Designing a minibinder for a Verrucomicrobiales RNase III domain-containing protein

A tryptophan in the target's last helix presents its broad ring near an arginine, an alanine and a leucine, at one end of a site otherwise rich in glutamates. The target is an RNase III domain-containing protein from Verrucomicrobiales, and the sequence may represent just one domain.

Target: MNRHIDKATEERLRIEAWVGDAILALYVREWILAEEGAINGKLFVEFTSNDFLRRTGNATGVEAEIGRMFKAEGLEAAYAWIEQNLRPRMEERWHTLRRKALR

Starting minibinder, 84 residues: SQREKNYRRFIAGTKNAIQYPKDRLKALQNSPKAGTPTLKKYIEDVKTVIKPKKADLKELQAGLKAVKKEDAALIAAGLDPDDQ

Folding the sequences together gives this model.
Amino acid sequence: MNRHIDKATEERLRIEAWVGDAILALYVREWILAEEGAINGKLFVEFTSNDFLRRTGNATGVEAEIGRMFKAEGLEAAYAWIEQNLRPRMEERWHTLRRKALR
Amino acid sequence: SQREKNYRRFIAGTKNAIQYPKDRLKALQNSPKAGTPTLKKYIEDVKTVIKPKKADLKELQAGLKAVKKEDAALIAAGLDPDDQ
């Protein structure tokens, strides 16, 4: 059920998602460097895209949750959330891309 | 061949991907906040990624060995491994 959200609540969600977006971007960039050993801008855009995030929940909501975790418990807590909720699908997509490249 | 180059690239990446969580685990365990419930959970989550990545590495190394053998056979036959 979608709740009626006033403008102040919408602005807080946007602010939280602003922070969460930066944290997600850092996580994904570090993850890509670990997995590929190189910069990969296309993969970065995919893993931070609204289409990718929508498989977990509303894209702004996902980013806002990361931002709230960061504010409440710090960077490592936000990373733990990403590990549990996003990384499995990043791994799955990466394995698919690797399989295609190896054929 | 391009297949061999791709296997070598992914093997190198997977070795990094194994080392990264090992380094991360050491940093988390040395954190002043290591005893908190959140970091204890994150430490356990990091531990769970290493074994599957080691299995991936073994599979990639086996794949490289097979590709090198196939490439050598094609070259001996006068064929270009990249045109197959």

All structures here are modeled, so read every effect on binding as a prediction rather than a measurement. Each variant is compared with the parent, meaning the best design so far. Mutations always refer to the binder.

1. What happens with Y7I and F10E? In binder helix 1, Y7 rests against target L102, while F10 nestles among target W94, R98, A101 and L102. Result: The variant is far less likely to bind, by the model, and is discarded. It has no reliable placement on the target. Burying a carboxylate in a largely nonpolar patch is probably costly, though Y7I may contribute.

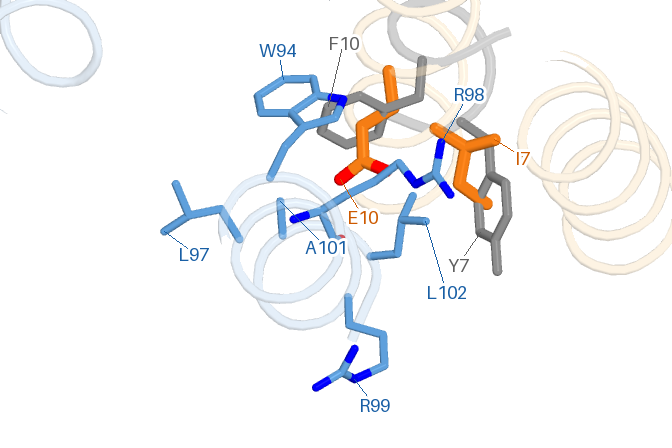
F10E and Y7I are laid onto the parent's pose near target W94, R98 and L102, with old side chains gray, new ones orange and target residues blue. Here and below, any dashes link polar atoms that lie close in one sampled model; a bond that most other predictions lack is treated as absent in the text.

2. How do Y7E and Y42F fare? Y7 touches target L102, and Y42, in binder helix 2, lies across target E76, Y79, A80 and E83. Result: The pair greatly underperforms in silico, so the parent stays. No credible complex emerges. Glutamate is a poor partner for leucine, but the missing hydroxyl at position 42 could also matter.

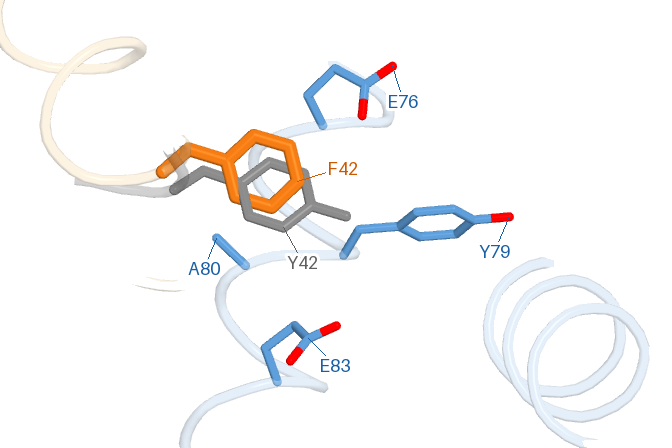
Y42F is overlaid on the parent's pose beside target E76, Y79, A80 and E83.

3. What do A17L and K53N do? A17 touches target E35 and shares a backbone hydrogen bond with A34, while K53 forms salt bridges with target E35 and E91. Result: This is a poorer predicted binder and is dropped. The binder shifts, with L17 against target E35, E91 and W94, and N53 only grazing E91. Binder N6, R9 and Y20 lose their original polar links, although N16 and Y20 find new ones. Added bulk and lost charge may both be responsible.

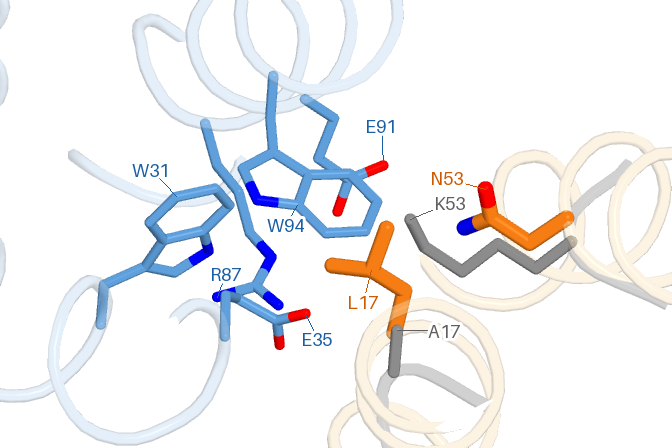
A17L and K53N appear near target E35, E91 and W94, with the parent laid onto the variant's pose.

4. What follows from R9S and F10V? R9 pairs with target E36, and F10 fills the patch beside target W94. Result: The mutations are predicted to destabilize the complex severely and are not kept. The model cannot place the binder with confidence. Valine is nonpolar but may be too short to replace the ring, an effect not separated from that of R9S.

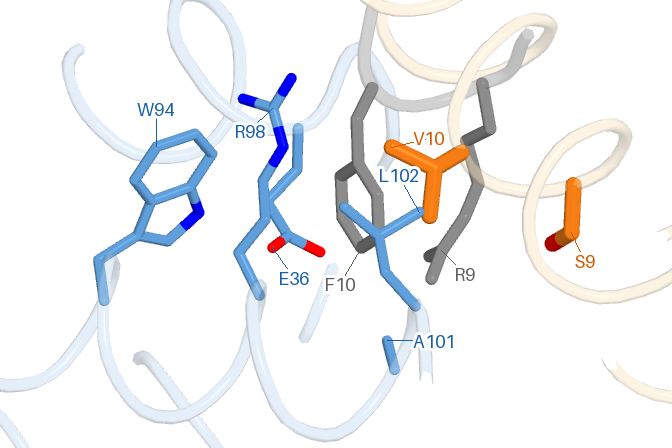
F10V and R9S are shown with target E36, W94, R98, A101 and L102.

5. What about R9H and F10D? These replace the same partners of target E36 and the W94 patch. Result: The variant underperforms by a wide margin in silico, leaving the parent in place. There is no dependable structure to inspect. Aspartate, short and charged, probably covers the nonpolar surface poorly.

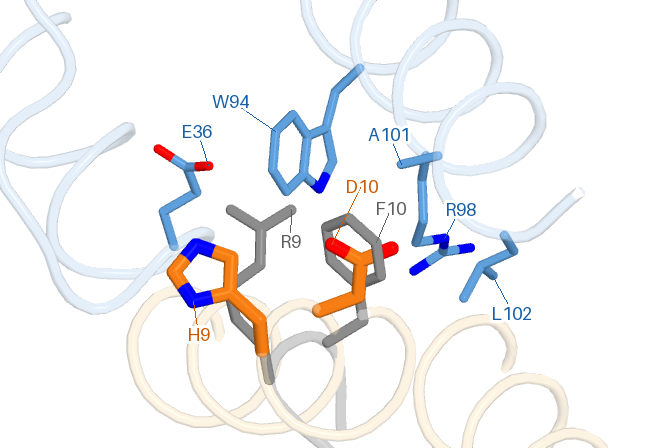
F10D and R9H are superimposed on the parent's pose near target E36, W94 and L102.

6. How does the design respond to R3Y and Y42Q? R3 only brushes target L102 and R103, whereas Y42 covers the surface around target A80. Result: By the model, binding becomes much less likely, and the variant is set aside. Its docking is uncertain. Losing the broad ring at position 42 is a plausible cause, although R3Y cannot be excluded.

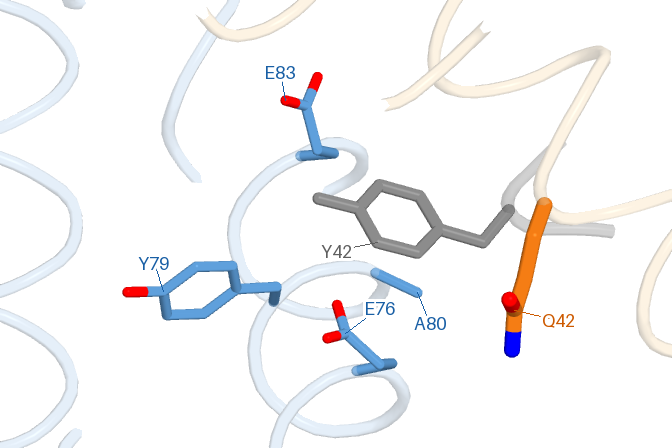
Y42Q is laid onto the parent's pose next to target E76, Y79, A80 and E83.

7. What comes of F10H and A17M? F10 sits in the target's W94 patch, and A17 lies close against target A34 and E35. Result: A far poorer predicted binder emerges, and the parent is retained. The model settles on no convincing arrangement. Histidine is more polar than phenylalanine, and methionine may crowd a close backbone approach.

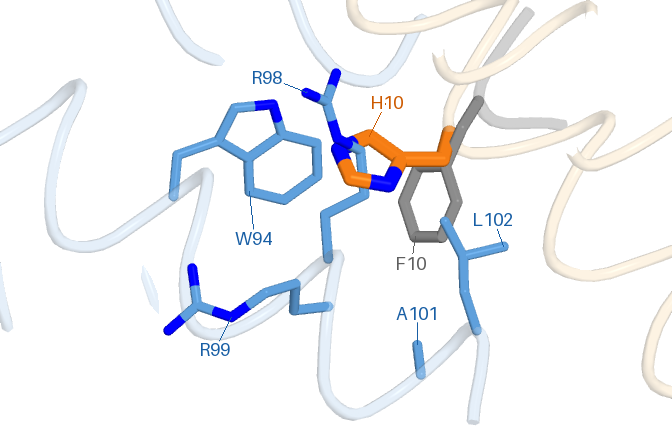
F10H is overlaid on the parent's pose among target W94, R98, A101 and L102.

8. What is the effect of P21R and L28N? Both lie in binder helix 1, where P21 has no lasting target contact and L28 leans on target E76. Result: The variant outperforms in silico and becomes the parent. R21 forms salt bridges with target E83 and E91, despite the like charge of nearby R87, while N28 hardly reaches E76. Binder N16 gains a hydrogen bond to the target A34 backbone, and binder D45 loses its bond to Q84. Arginine probably suits this acidic surface, and removing proline may steady the helix, but neither mutation is tested alone.

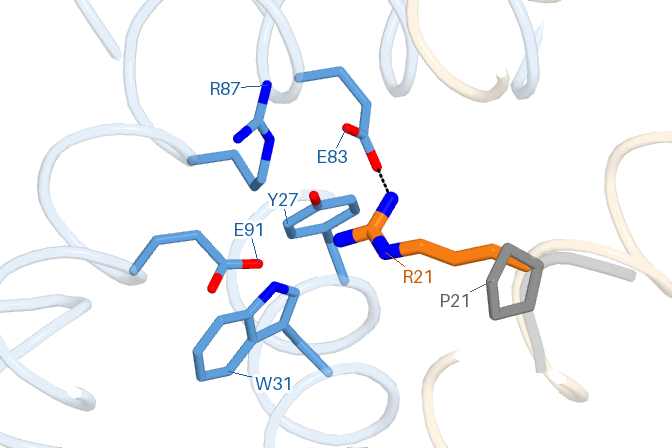
P21R is shown with target Y27, W31, E83, R87 and E91.

9. How do F10H and K41H compare with this parent? F10 contacts target W94, R98, A101 and L102, and K41 rests on target Q84. Result: They are predicted to destabilize the complex and are dropped. H10 keeps its neighbors except A101, and H41 scarcely meets Q84. Thinner packing at either position could explain the decline.

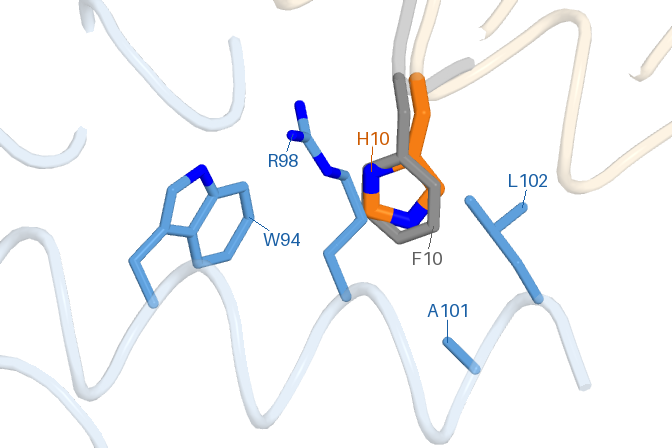
F10H appears beside target W94, R98, A101 and L102.

10. What happens with A17L and V49E? A17 touches target E35, and V49 lies against target R87. Result: The model rates this variant less likely to bind, so the parent stands. L17 contacts target A34 and E35, while E49 comes close to target E83. Binder N28 gains a hydrogen bond to E76, but N16 and Y20 lose contacts with target A34, and R21 loses its bridge to E91. Crowding and charge repulsion are both plausible.

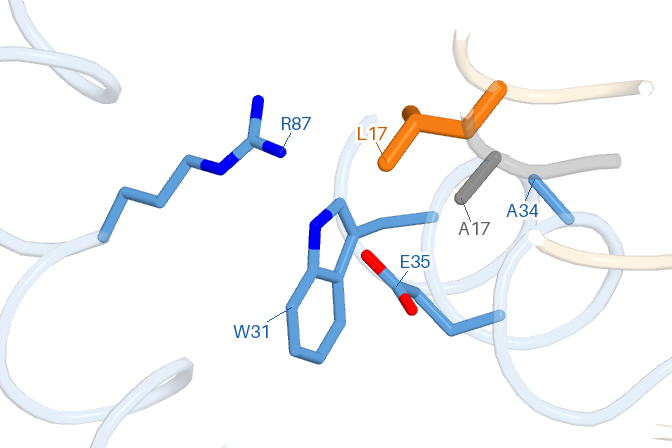
A17L is drawn with target W31, A34, E35 and R87.

11. What do K33R and P52D change? K33, in a binder loop, skims target E73, and P52, in helix 2, has no consistent target partner. Result: This is a better predicted binder, and both mutations carry forward. R33 lies along target E73 and hydrogen-bonds to its backbone, while binder N28 gains a bond to E76. Arginine's reach may help. D52 makes no lasting contact, so any benefit there, perhaps a more regular helix, would be indirect.

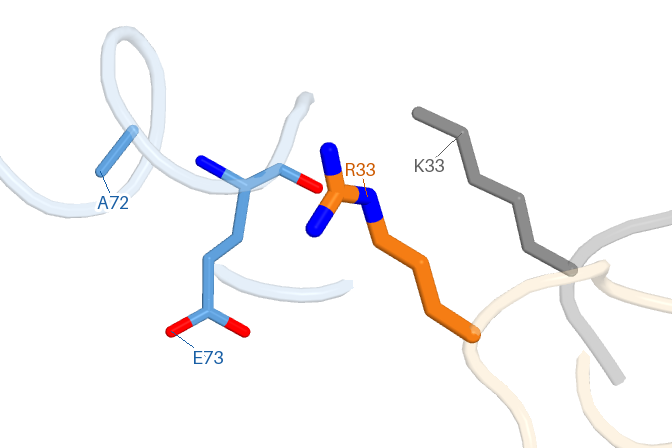
K33R is shown next to target A72 and E73.

12. How do R9Y and G13D fare? R9 forms a salt bridge with target E36, and G13 just reaches target A34 and E35. Result: The pair underperforms heavily in silico and is rejected. No trustworthy bound arrangement remains. Aspartate may add unwelcome bulk and negative charge beside the target's glutamates, though the tyrosine could also interfere.

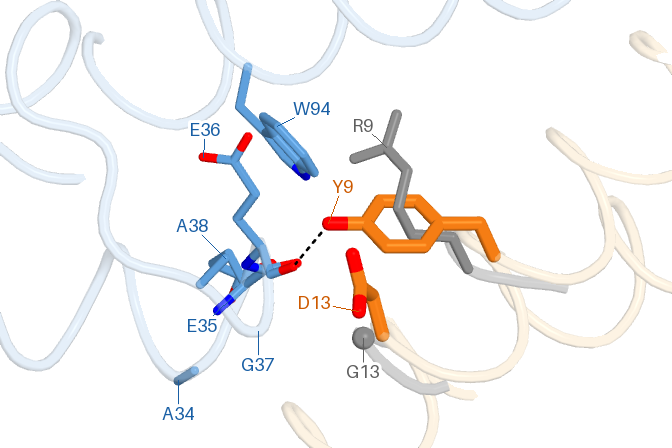
G13D and R9Y appear near target A34, E35 and E36.

13. What follows from R9K and N28L? R9 pairs with target E36, while N28 touches and hydrogen-bonds to target E76. Result: The mutations are predicted to stabilize the complex, making this the new parent. K9 retains only a faint contact with E36, and the restored L28 rests on E76 without a hydrogen bond. These local changes do not explain the gain. It may arise elsewhere, as binder R24 now bridges to target E30, Y42 meets target Y79, and V49 meets target R87.

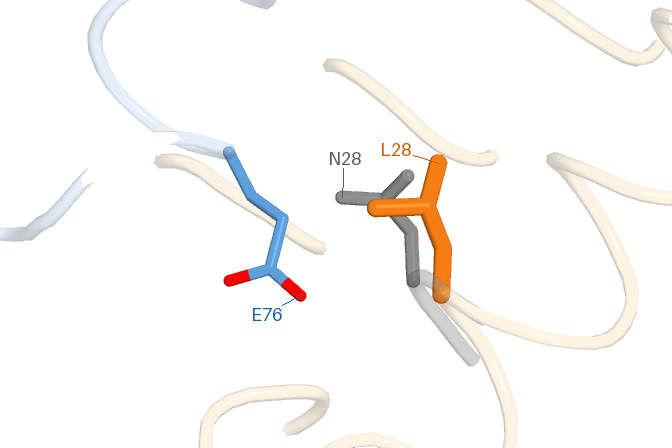
N28L is drawn beside target E76.

14. What comes of R21Y and Y42K? In this parent, R21 pairs with target E35, and Y42 spans target E76, Y79, A80 and E83. Result: The variant underperforms in silico and is not kept. The binder moves, placing Y21 on target A34 and K42 in a salt bridge with E76. Binder R3 gains bonds to the target's tail, but N16 and A17 lose theirs to A34, and F10 leaves A101. The new charge pair apparently cannot make up for the lost packing and arginine.

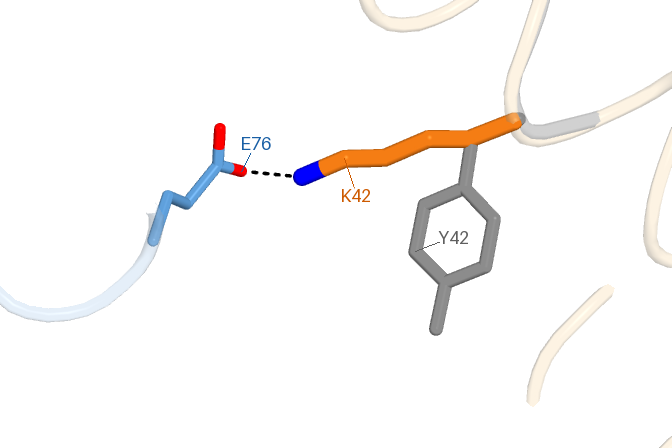
Y42K is shown with target E76, with the parent laid onto the variant's pose.

15. What is the effect of R21F and D56E? R21 forms a salt bridge with target E35, as D56 does with target R98. Result: Binding is less likely, by the model, and the parent is unchanged. F21 merely grazes target W31, E35 and E83. E56 keeps the R98 bridge and hydrogen-bonds to target H95, but approaches the negative E91. Both mutations may worsen the charge match.

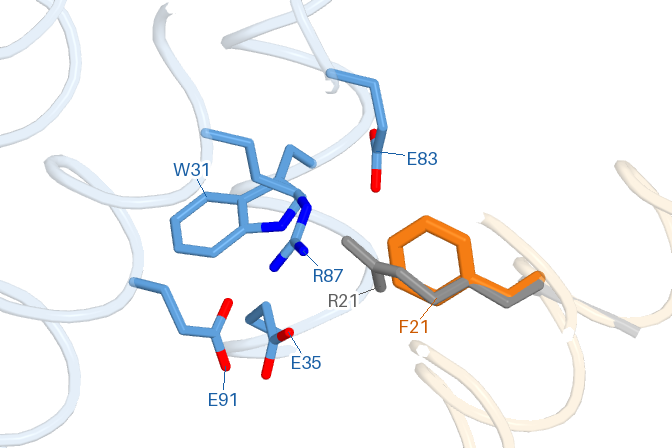
R21F appears among target W31, E35, E83, R87 and E91.

16. How does the design respond to L28H and L39F? Both leucines rest against target E76. Result: This is a much poorer predicted binder and is discarded. H28 touches and hydrogen-bonds to E76, and F39 contacts target E76 and A77. However, binder A17, R24 and T38 lose their polar links to target A34, E30 and E73, respectively. The rings may improve local contact at the expense of the wider fit.

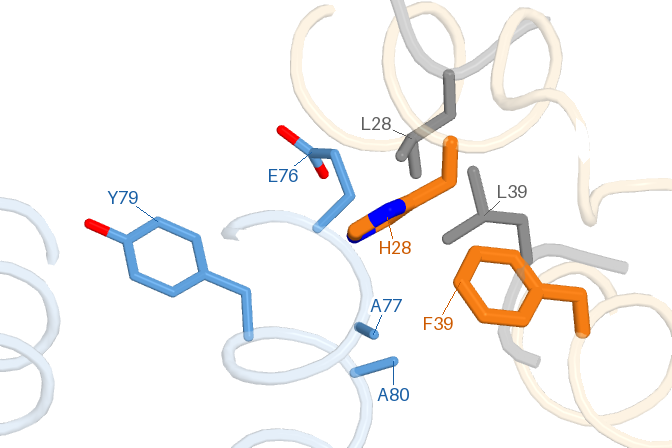
L39F and L28H are shown with target E76, A77, Y79 and A80.

The best design is variant 13, which far outperforms the start in silico and has a confidently modeled interface. It carries R9K, P21R, K33R and P52D, with position 28 back to leucine.

Final sequence: SQREKNYRKFIAGTKNAIQYRKDRLKALQNSPRAGTPTLKKYIEDVKTVIKDKKADLKELQAGLKAVKKEDAALIAAGLDPDDQ

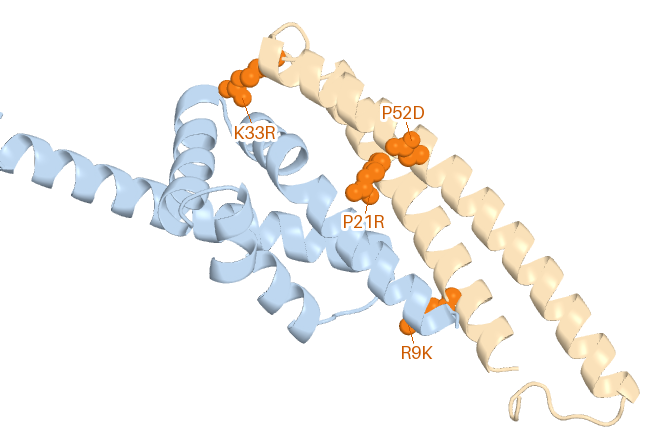
The whole final complex shows the target in pale blue and the binder in pale orange, with side chains that differ from the start as orange spheres.

What does this target want from a binder? Because mutations come in pairs, preferences at single positions are inferences. The predictions favor aromatic anchors, with binder F10 against target W94, R98, A101 and L102, and binder Y42 across target E76, Y79, A80 and E83. They also favor keeping binder Y7 beside target L102, leucines at 28 and 39 beside E76, and small residues at 13 and 17, where helix 1 passes close to target A34 and E35.

Around this packing, the model prefers complementary charge. Binder R21, R24 and K53 serve the acidic surface formed by target E30, E35 and E91, binder R33 and T38 hold target E73, and binder D56 pairs with target R98. The salt bridge at position 9 appears dispensable, and replacing helical prolines may help. The predictions argue against small or polar replacements for the anchors, extra bulk at close approaches, and acidic side chains near target glutamates. They favor a new local contact when the broader interface holds together.